The starting design was a 124-residue nanobody (VHH) set against the single-stranded DNA-binding protein of Xylella fastidiosa. Every structure and binding effect described here was predicted from computer-generated models, and none was measured.

Target sequence: MSIVRVKDTVLIERSVNTKMGPQVFREQRASVVMGGAYETVFNLKLGTDPLYFTGDYLIHPDSYGTDDYGNLVLRRIKLISLSSALKEFASKESVSLVSSKVA

Starting nanobody: QVQLQESGGGLVQPGGSLRLSCAASGFILDDDNISWVRQAPEKGLEWVSTIIYGGARTYYKDSVKGRFTVSRDNAKNTLYLQMNSLKPEDAAQYYCARISEEDVDEDGDEPDLRGQGTQVTVSS

Folding the sequences together gives this model.
């Protein structure tokens, strides 16, 4: 299960002059938690989205699409909080997450 | 499918006006920087205008400033290029295009998305 971790709320605005004109990107640093203790750092492209709070996330289904050949591809990565995703699964599939007593 | 489609080209007299449209499907235009570029016969692509995500900033090639205006209708997910005071040197195939956010730099930028283009002809 791929976890995306956000450790700060620093906005990175990156400006580039290109052959196709000026470009400005809004980014936020995140990492994919790999097997073991490794994390792979990347810049999350925000567009007009607000910054993500710190925490652990899953990749939202809206991040996926298909190319012209029918291959699954990532487009703009969107995140859903781990807690929100678990609540959705619990409401659909299992009462055990909802009915568990807090120790 | 992620797609851009240009329209609105045609034949005009010098000094005339046209409004080009760029309709997007499969993604939200407001989230991306979108450029208008053009290509005359036997020439390379030439940058014309850019609108930055959220519409906060617009940029124009010097030779079109004051004559061309880029705008966006977010409800229709459509970008426009209003071209006034057209000159023979403006005749070209016009494209709206997006550059990949992941690999952009000054030297090797190719659009990750563009349409088939729309032809603008200015008769003398």
């Amino acid at each position: 299960m791929s976890i995306v971790r956000v450790k700060d709320t620093v906005l990175i605005e990156r400006s580039v002059n290109t052959k196709m004109g000026p470009q400005v990107f809004r980014e936020q640093r995140a990492s994919v938690v790999m097997g073991g203790a490794y994390e792979t750092v990347f810049n999350l492209k925000l567009g007009t989205d607000p910054l993500y709070f710190t925490g652990d996330y899953l990749i939202h289904p809206d991040s996926y699409g298909t190319d012209d050949y029918g291959n699954l591809v990532l487009r703009r990565i969107k995140l859903i909080s781990l807690s929100s995703a678990l609540k959705e699964f619990a409401s659909k599939e299992s009462v055990s997450l909802v009915s568990s007593k807090v120790a | 499918q992620v797609q851009l489609q240009e329209s609105g080209g045609g034949l005009v007299q010098p000094g005339g006006s046209l409004r080009l449209s760029c309709a997007a499907s499969g993604f939200i235009l407001d989230d991306d920087n979108i450029s208008w570029v053009r290509q005359a016969p036997e020439k390379g692509l030439e940058w014309v205008s850019t609108i930055i995500y959220g519409g906060a900033r617009t940029y124009y090639k010097d030779s079109v400033k004051g004559r061309f205006t880029v705008s966006r209708d977010n409800a229709k997910n459509t970008l426009y290029l209003q071209m006034n005071s057209l000159k023979p040197e403006d005749a070209a195939q016009y494209y709206c295009a997006r550059i990949s956010e992941e690999d952009v730099d000054e030297d090797g930028d190719e659009p990750d998305l563009r349409g088939q283009g729309t032809q603008v002809t200015v008769s003398s």

Residues are numbered sequentially along each chain, without an antibody numbering scheme. The nanobody sat mainly on the target's loop from T18 to G21 and the strand that follows it. Binder residues V37, W47, I99 and P111 gathered around target M20, while CDR2 lay along target P22 to R26 and reached target E13 through Y53 and R57. In CDR1, N33 hydrogen-bonded to target Q23 and the backbone of V24, and D31 to target T48. Binder D32 and E101 each formed a salt bridge with target R76. Each variant was compared with its parent, the best design up to that point.

So here's the deal with the N33V and E106W variant: it was predicted to bind the target far worse. Binder N33 had hydrogen-bonded to target Q23 and V24, whereas E106 had only grazed the target around V16 to K19. The variant could not be placed reliably, so its contacts are unknown. Valine has no side-chain group for hydrogen bonding, which makes position 33 the likelier cause, though the tryptophan cannot be excluded.

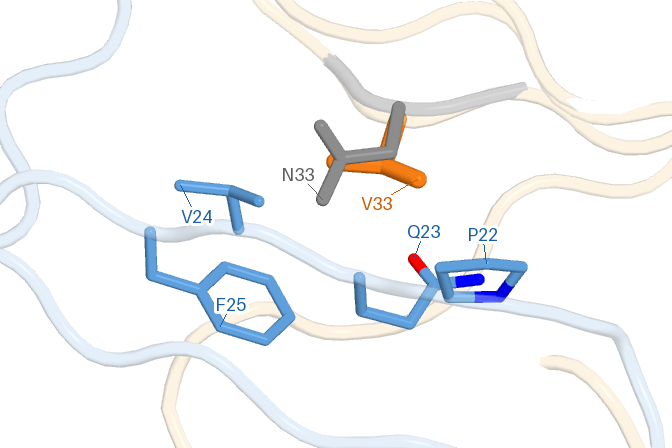
N33V is laid onto the parent's pose near target P22, Q23, V24 and F25, with the old side chain gray, the new one orange and target residues blue. The close-ups each come from a single predicted structure, whose polar contacts are dashed; a bond that most other predictions lack is treated as absent in the text.

With N33T alone, the predicted association with the target deteriorated sharply. Again no dependable pose emerged, and this time a single substitution was responsible. Threonine is polar, but it is shorter than asparagine and branches next to the backbone. It probably could not reproduce the amide's reach to both target Q23 and the V24 backbone.

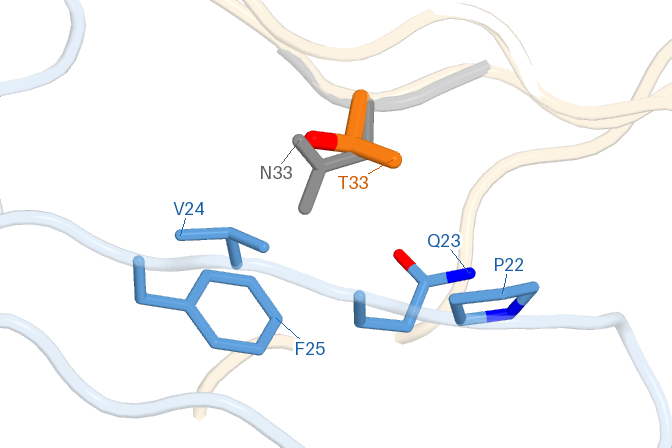
N33T is laid onto the parent's pose beside target P22, Q23, V24 and F25.

Computed for D30G with D32Y: tighter binding to the target. Binder position 30 only brushed target T48 before and after, while Y32 packed against target R76 in place of the salt bridge. Binder D31 no longer sat near the like charge of target D49, and binder Y53 lost its hydrogen bond to target E13. Thinning out a run of aspartates may have eased repulsion, but neither substitution was tested alone. This variant became the parent.

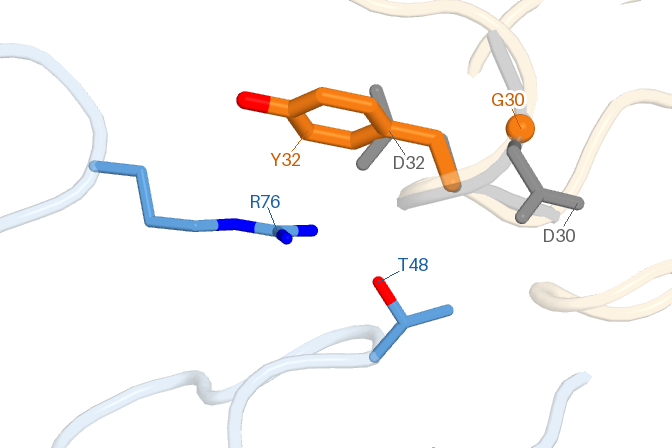
D32Y and D30G are shown with target T48 and R76.

Predicted affinity following D31G and E101L turned out about unchanged. Glycine gave up the hydrogen bonds to target T48 and R76. Leucine packed against target G47 and T48, where the glutamate had lain on F25 and K45 and paired with R76. Binder Y53 also regained its bond to target E13, so gains may have offset losses. Neither substitution was kept.

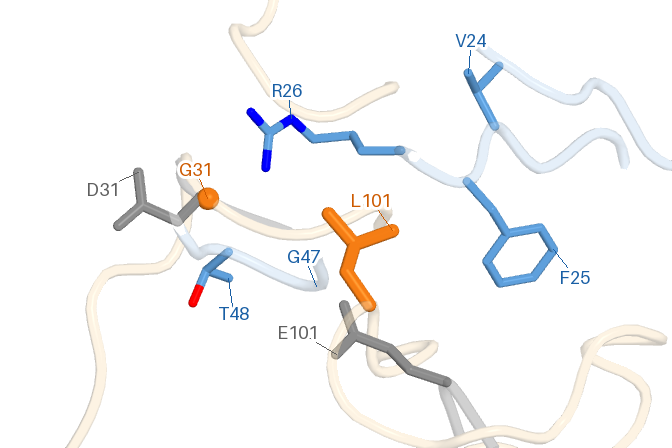
E101L and D31G appear with target V24, F25, R26, G47 and T48, the parent laid onto the new pose.

The D103N and G108L variant was predicted to leave the nanobody better able to bind. In CDR3, G108 had made no lasting contact, but leucine rested against target T18 and M20, and its backbone hydrogen-bonded to that of target K19. Position 103 had no regular partner in either form. Nonpolar cover for the target loop is a plausible explanation, although the pair leaves the credit unresolved. Both were carried forward, in a model where binder Y32 no longer packed against target R76.

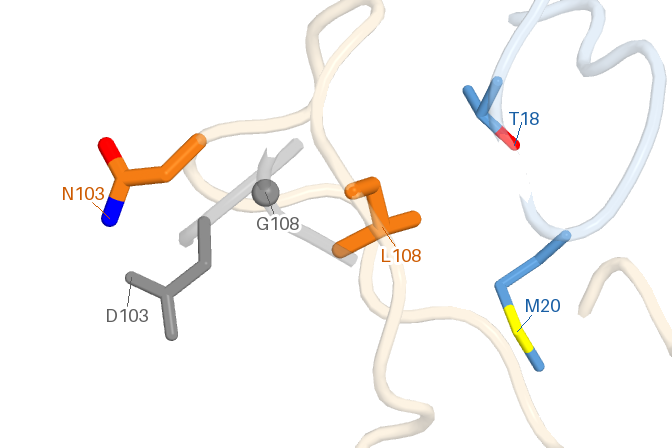
G108L and D103N appear with target T18 and M20, the parent laid onto the new pose.

Adding T50Q and E106I to the binder was expected to make binding weaker. The longer Q50 hydrogen-bonded to target Q23, but binder S35 lost its own bond to that residue, so one partner may simply have displaced another. I106 found no stable contact, and the salt bridge from binder E102 to target K45 disappeared. The parent stayed.

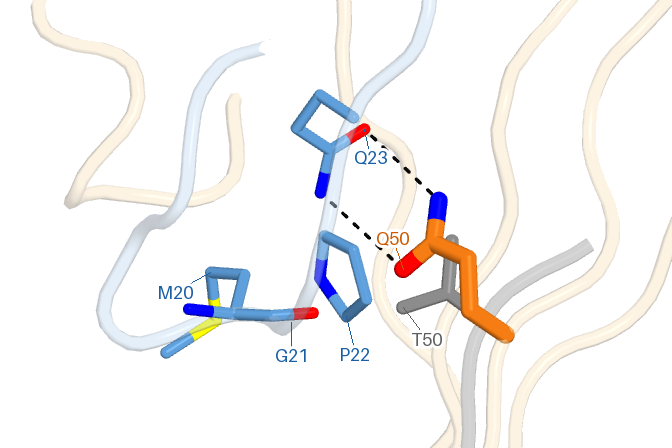
T50Q is shown beside target M20, G21, P22 and Q23.

As for the Y32D and L108N variant, it was modelled as binding far worse. Aspartate at 32 recovered the salt bridge to target R76, while asparagine at 108 lost the packing against target T18 and M20 and the backbone bond to K19. This fits a useful role for leucine, but the variant altered part of each earlier gain, and both changes may have contributed.

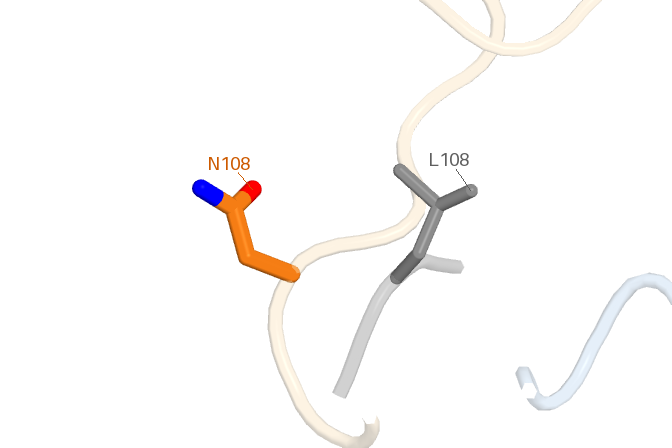
L108N is shown with the parent laid onto the new pose and no target residue near enough to draw.

With A56S, the modelled association seemed to hold. Neither alanine nor serine at this CDR2 position kept in touch with the target, so the added hydroxyl presumably had little to offer. The parent retained its alanine.

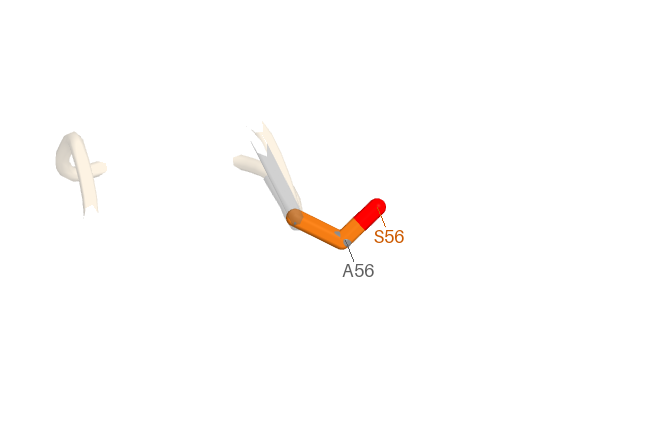
A56S is shown with no target residue close enough to draw.

Computed for S100I: tighter binding. Serine and isoleucine alike only skimmed target F25, so direct contact does not explain the gain. Elsewhere, binder T50 gained a hydrogen bond to the target M20 backbone, E101 a salt bridge to target R14, and D31 packing against target T48, while some contacts went, including binder L108 with target T18. The branched side chain may have changed how CDR3 settled. This variant became the parent.

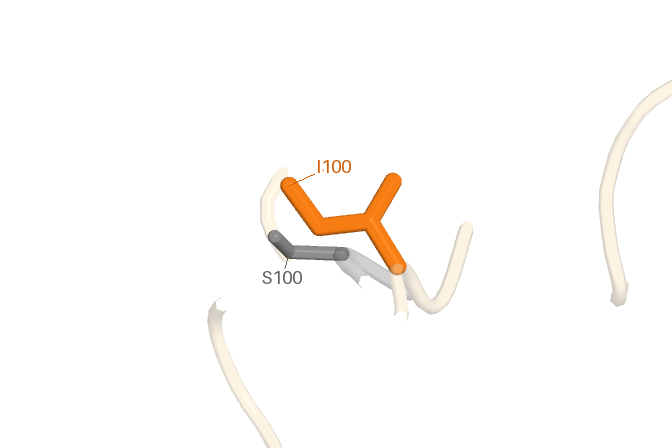
S100I is shown with no target residue within drawing range.

Predicted affinity following I100S and N103D turned out lower. Both restored starting residues, and neither altered its own meagre contact with the target. Binder T50 lost its bond to target M20, and D31 its hold on target T48. That agrees with an indirect benefit from isoleucine, but says little about position 103 by itself. The parent kept I100 and N103.

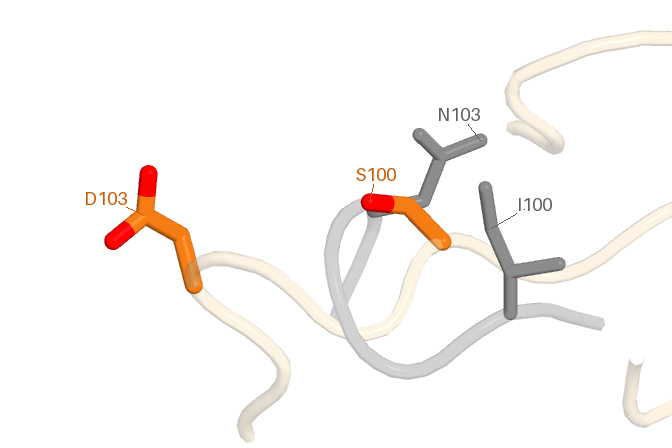
I100S and N103D are shown with no target residue near enough to include.

The Y53T and D109Y variant was predicted to leave the nanobody much less able to bind. Binder Y53 had spanned target F25, R26, G47 and T48 and hydrogen-bonded to the R26 backbone, whereas threonine scarcely reached T48. At 109, tyrosine surrendered the salt bridge to target K19 for only glancing contact with T18 and M20. Either loss could have been costly.

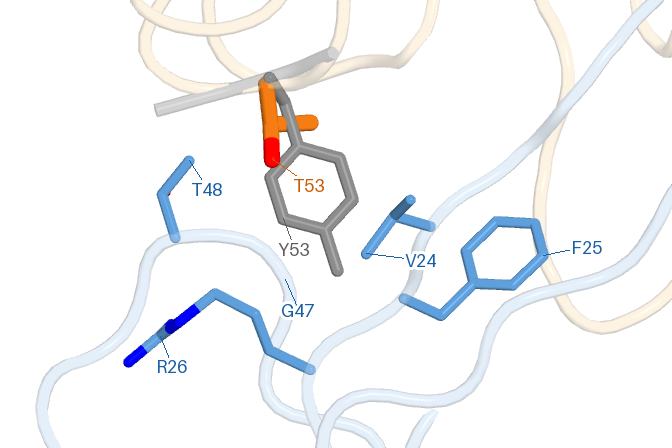
Y53T is shown with target V24, F25, R26, G47 and T48.

Adding S35P was expected to make binding much weaker. The binder's serine had hydrogen-bonded to target Q23 and the M20 backbone. Proline still packed against M20 but made neither bond, and the bond from binder T50 to M20 went too. The missing hydroxyl probably mattered, though proline also lacks a backbone NH and may have disturbed the nanobody's own strand.

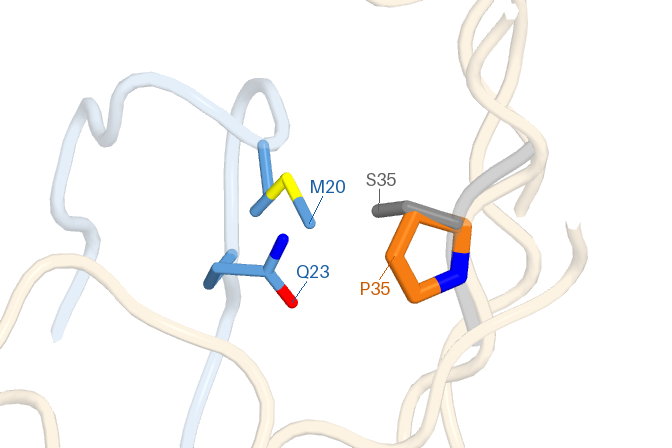
S35P is shown beside target M20 and Q23.

Here is how the Y53T and I100V variant fared: it was predicted to bind far worse. Valine at 100 remained at the fringe of target F25, much like isoleucine. Threonine at 53 again lost the tyrosine's broad packing and its bond to target R26. Two large drops sharing Y53T point toward that substitution, although it was never tested alone and position 100 had already shown it could act indirectly.

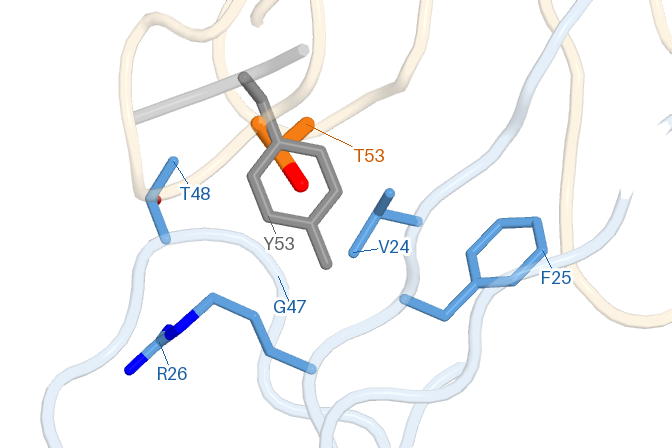
Y53T appears among target V24, F25, R26, G47 and T48.

With Y53I and D105F, the modelled association seemed to deteriorate. Isoleucine kept the packing against target G47 and T48 but lost F25 and R26. Phenylalanine at 105 traded salt bridges with target R14 and K45 for packing against R14, V16 and F25. The drop was smaller than in the Y53T variants, perhaps because isoleucine covered more of the tyrosine's surface, or because F105 compensated.

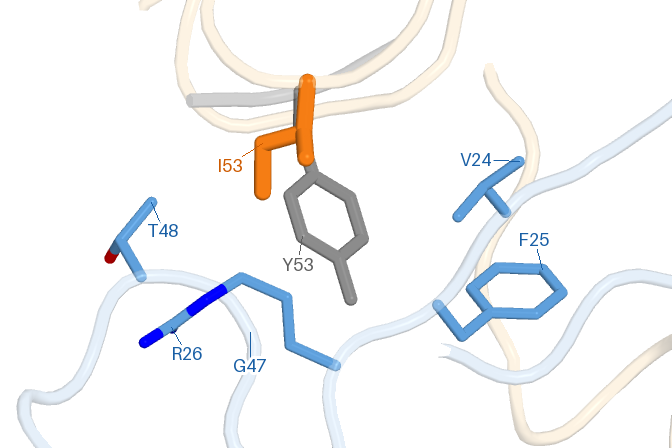
Y53I is shown with target V24, F25, R26, G47 and T48.

Computed for S35K with Y53Q: far weaker binding. No trustworthy pose was found, so only the parent's contacts offer clues. A long, charged lysine seems ill suited to the place serine occupied beside target M20 and Q23, and glutamine lacks the ring that lay across target F25 and R26. Their effects cannot be separated.

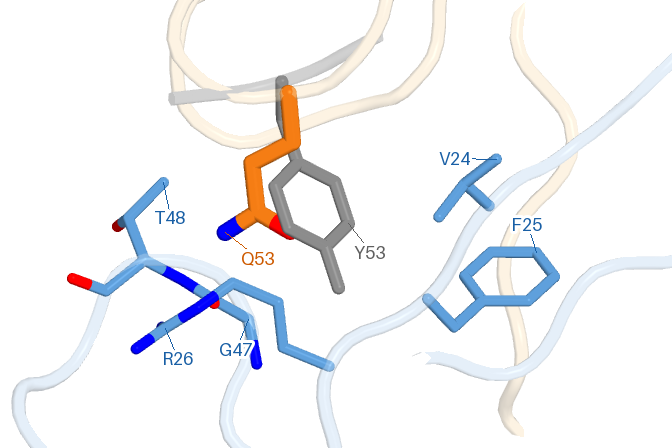
Y53Q is laid onto the parent's pose near target V24, F25, R26, G47 and T48.

Predicted affinity following N33Y and S35A turned out far lower, and the variant's placement was uncertain. In the parent, these two binder residues had hydrogen-bonded to target Q23 and the backbones of M20 and V24. Alanine removed the hydroxyl and tyrosine replaced a compact amide with a bulky ring, which probably dismantled that network.

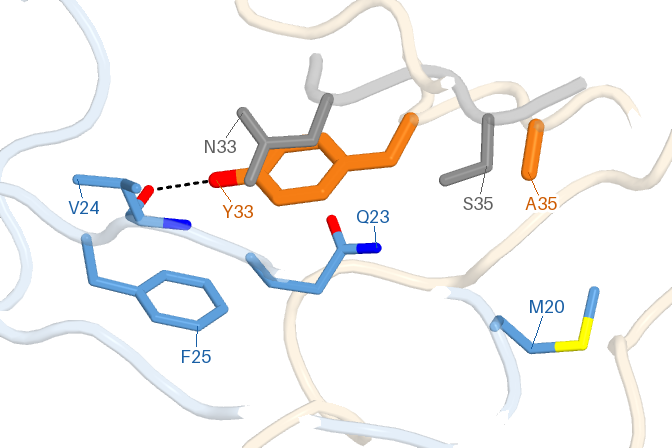
N33Y and S35A are shown with target M20, Q23, V24 and F25.

The E101Y and P111V variant was predicted to leave the nanobody less able to bind. Tyrosine at 101 replaced a like-charge approach to target E27 with a hydrogen bond, but forfeited the salt bridge to target R14. Valine at 111 packed against target M20 as proline had. Binder Y53 meanwhile lost its packing with target F25 and its bond to R26. That shift, the lost charge or a looser CDR3 without proline could each have outweighed the new bond.

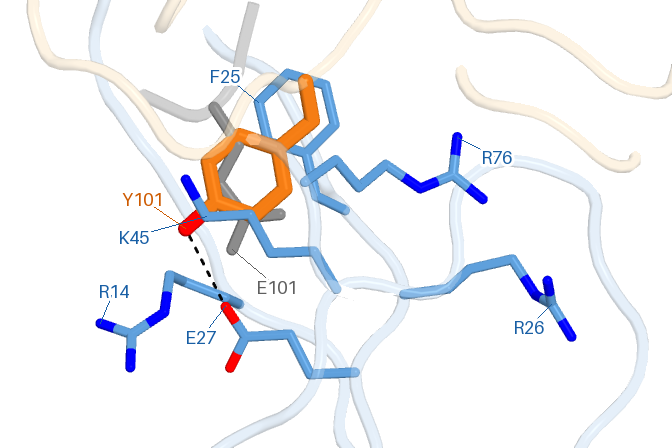
E101Y is shown with target R14, F25, R26, E27, K45 and R76.

Adding N33T and G54Q was expected to make binding weaker. T33 leaned on target Q23 without either of asparagine's hydrogen bonds, and Q54 made no persistent contact. Unlike the earlier N33T variant, this one kept a pose and fell less far, possibly because the improved parent offered more support elsewhere. Neither substitution was kept.

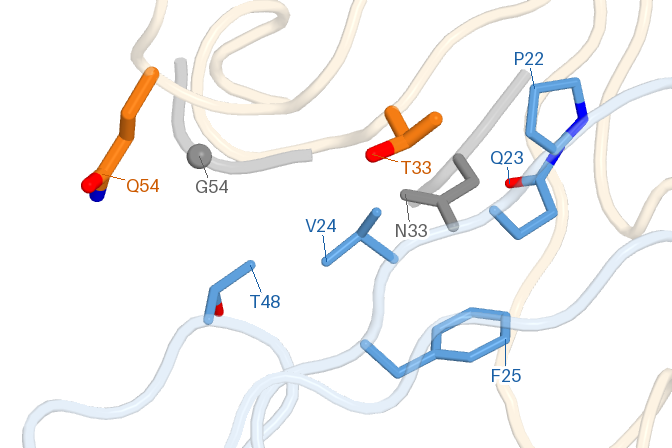
N33T and G54Q are shown with target P22, Q23, V24, F25 and T48.

The best design overall carried D30G, D32Y, S100I, D103N and G108L. It was predicted to bind far better than the start, and its interface was modelled with confidence.

Final nanobody: QVQLQESGGGLVQPGGSLRLSCAASGFILGDYNISWVRQAPEKGLEWVSTIIYGGARTYYKDSVKGRFTVSRDNAKNTLYLQMNSLKPEDAAQYYCARIIEENVDEDLDEPDLRGQGTQVTVSS

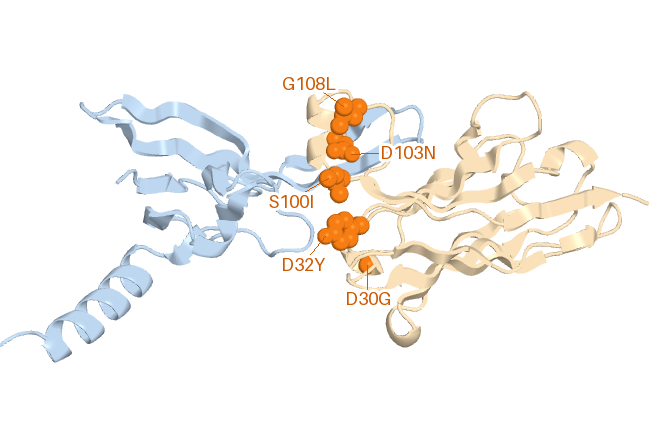
The whole final complex has the target in pale blue and the binder in pale orange, with side chains that differ from the start as orange spheres.

Taken together, the predictions favored a binder that grips the target's M20 loop and the adjoining strand with compact polar side chains: asparagine at 33 and serine at 35, bonding to target Q23 and the nearby backbone, supported by T50. Around them, nonpolar binder residues W47, I99 and P111 covered target M20, and I52 and Y59 lay along the strand. At 53 the models favored tyrosine, large enough to bridge target F25 and R26 to G47 and T48. Acidic binder residues at 101, 102, 105 and 109 met the target's basic R14, K45, R76 and K19, although none was tested alone.

The predictions also favored isoleucine at 100 and, as pairs, G30 with Y32 and N103 with L108. None of these was among the final model's steady contacts, so they may help by positioning their neighbours. The changes to avoid, on this evidence, are those that strip the hydrogen bonds from 33 or 35, put bulk or proline at those positions, or shrink the aromatic side chain at 53.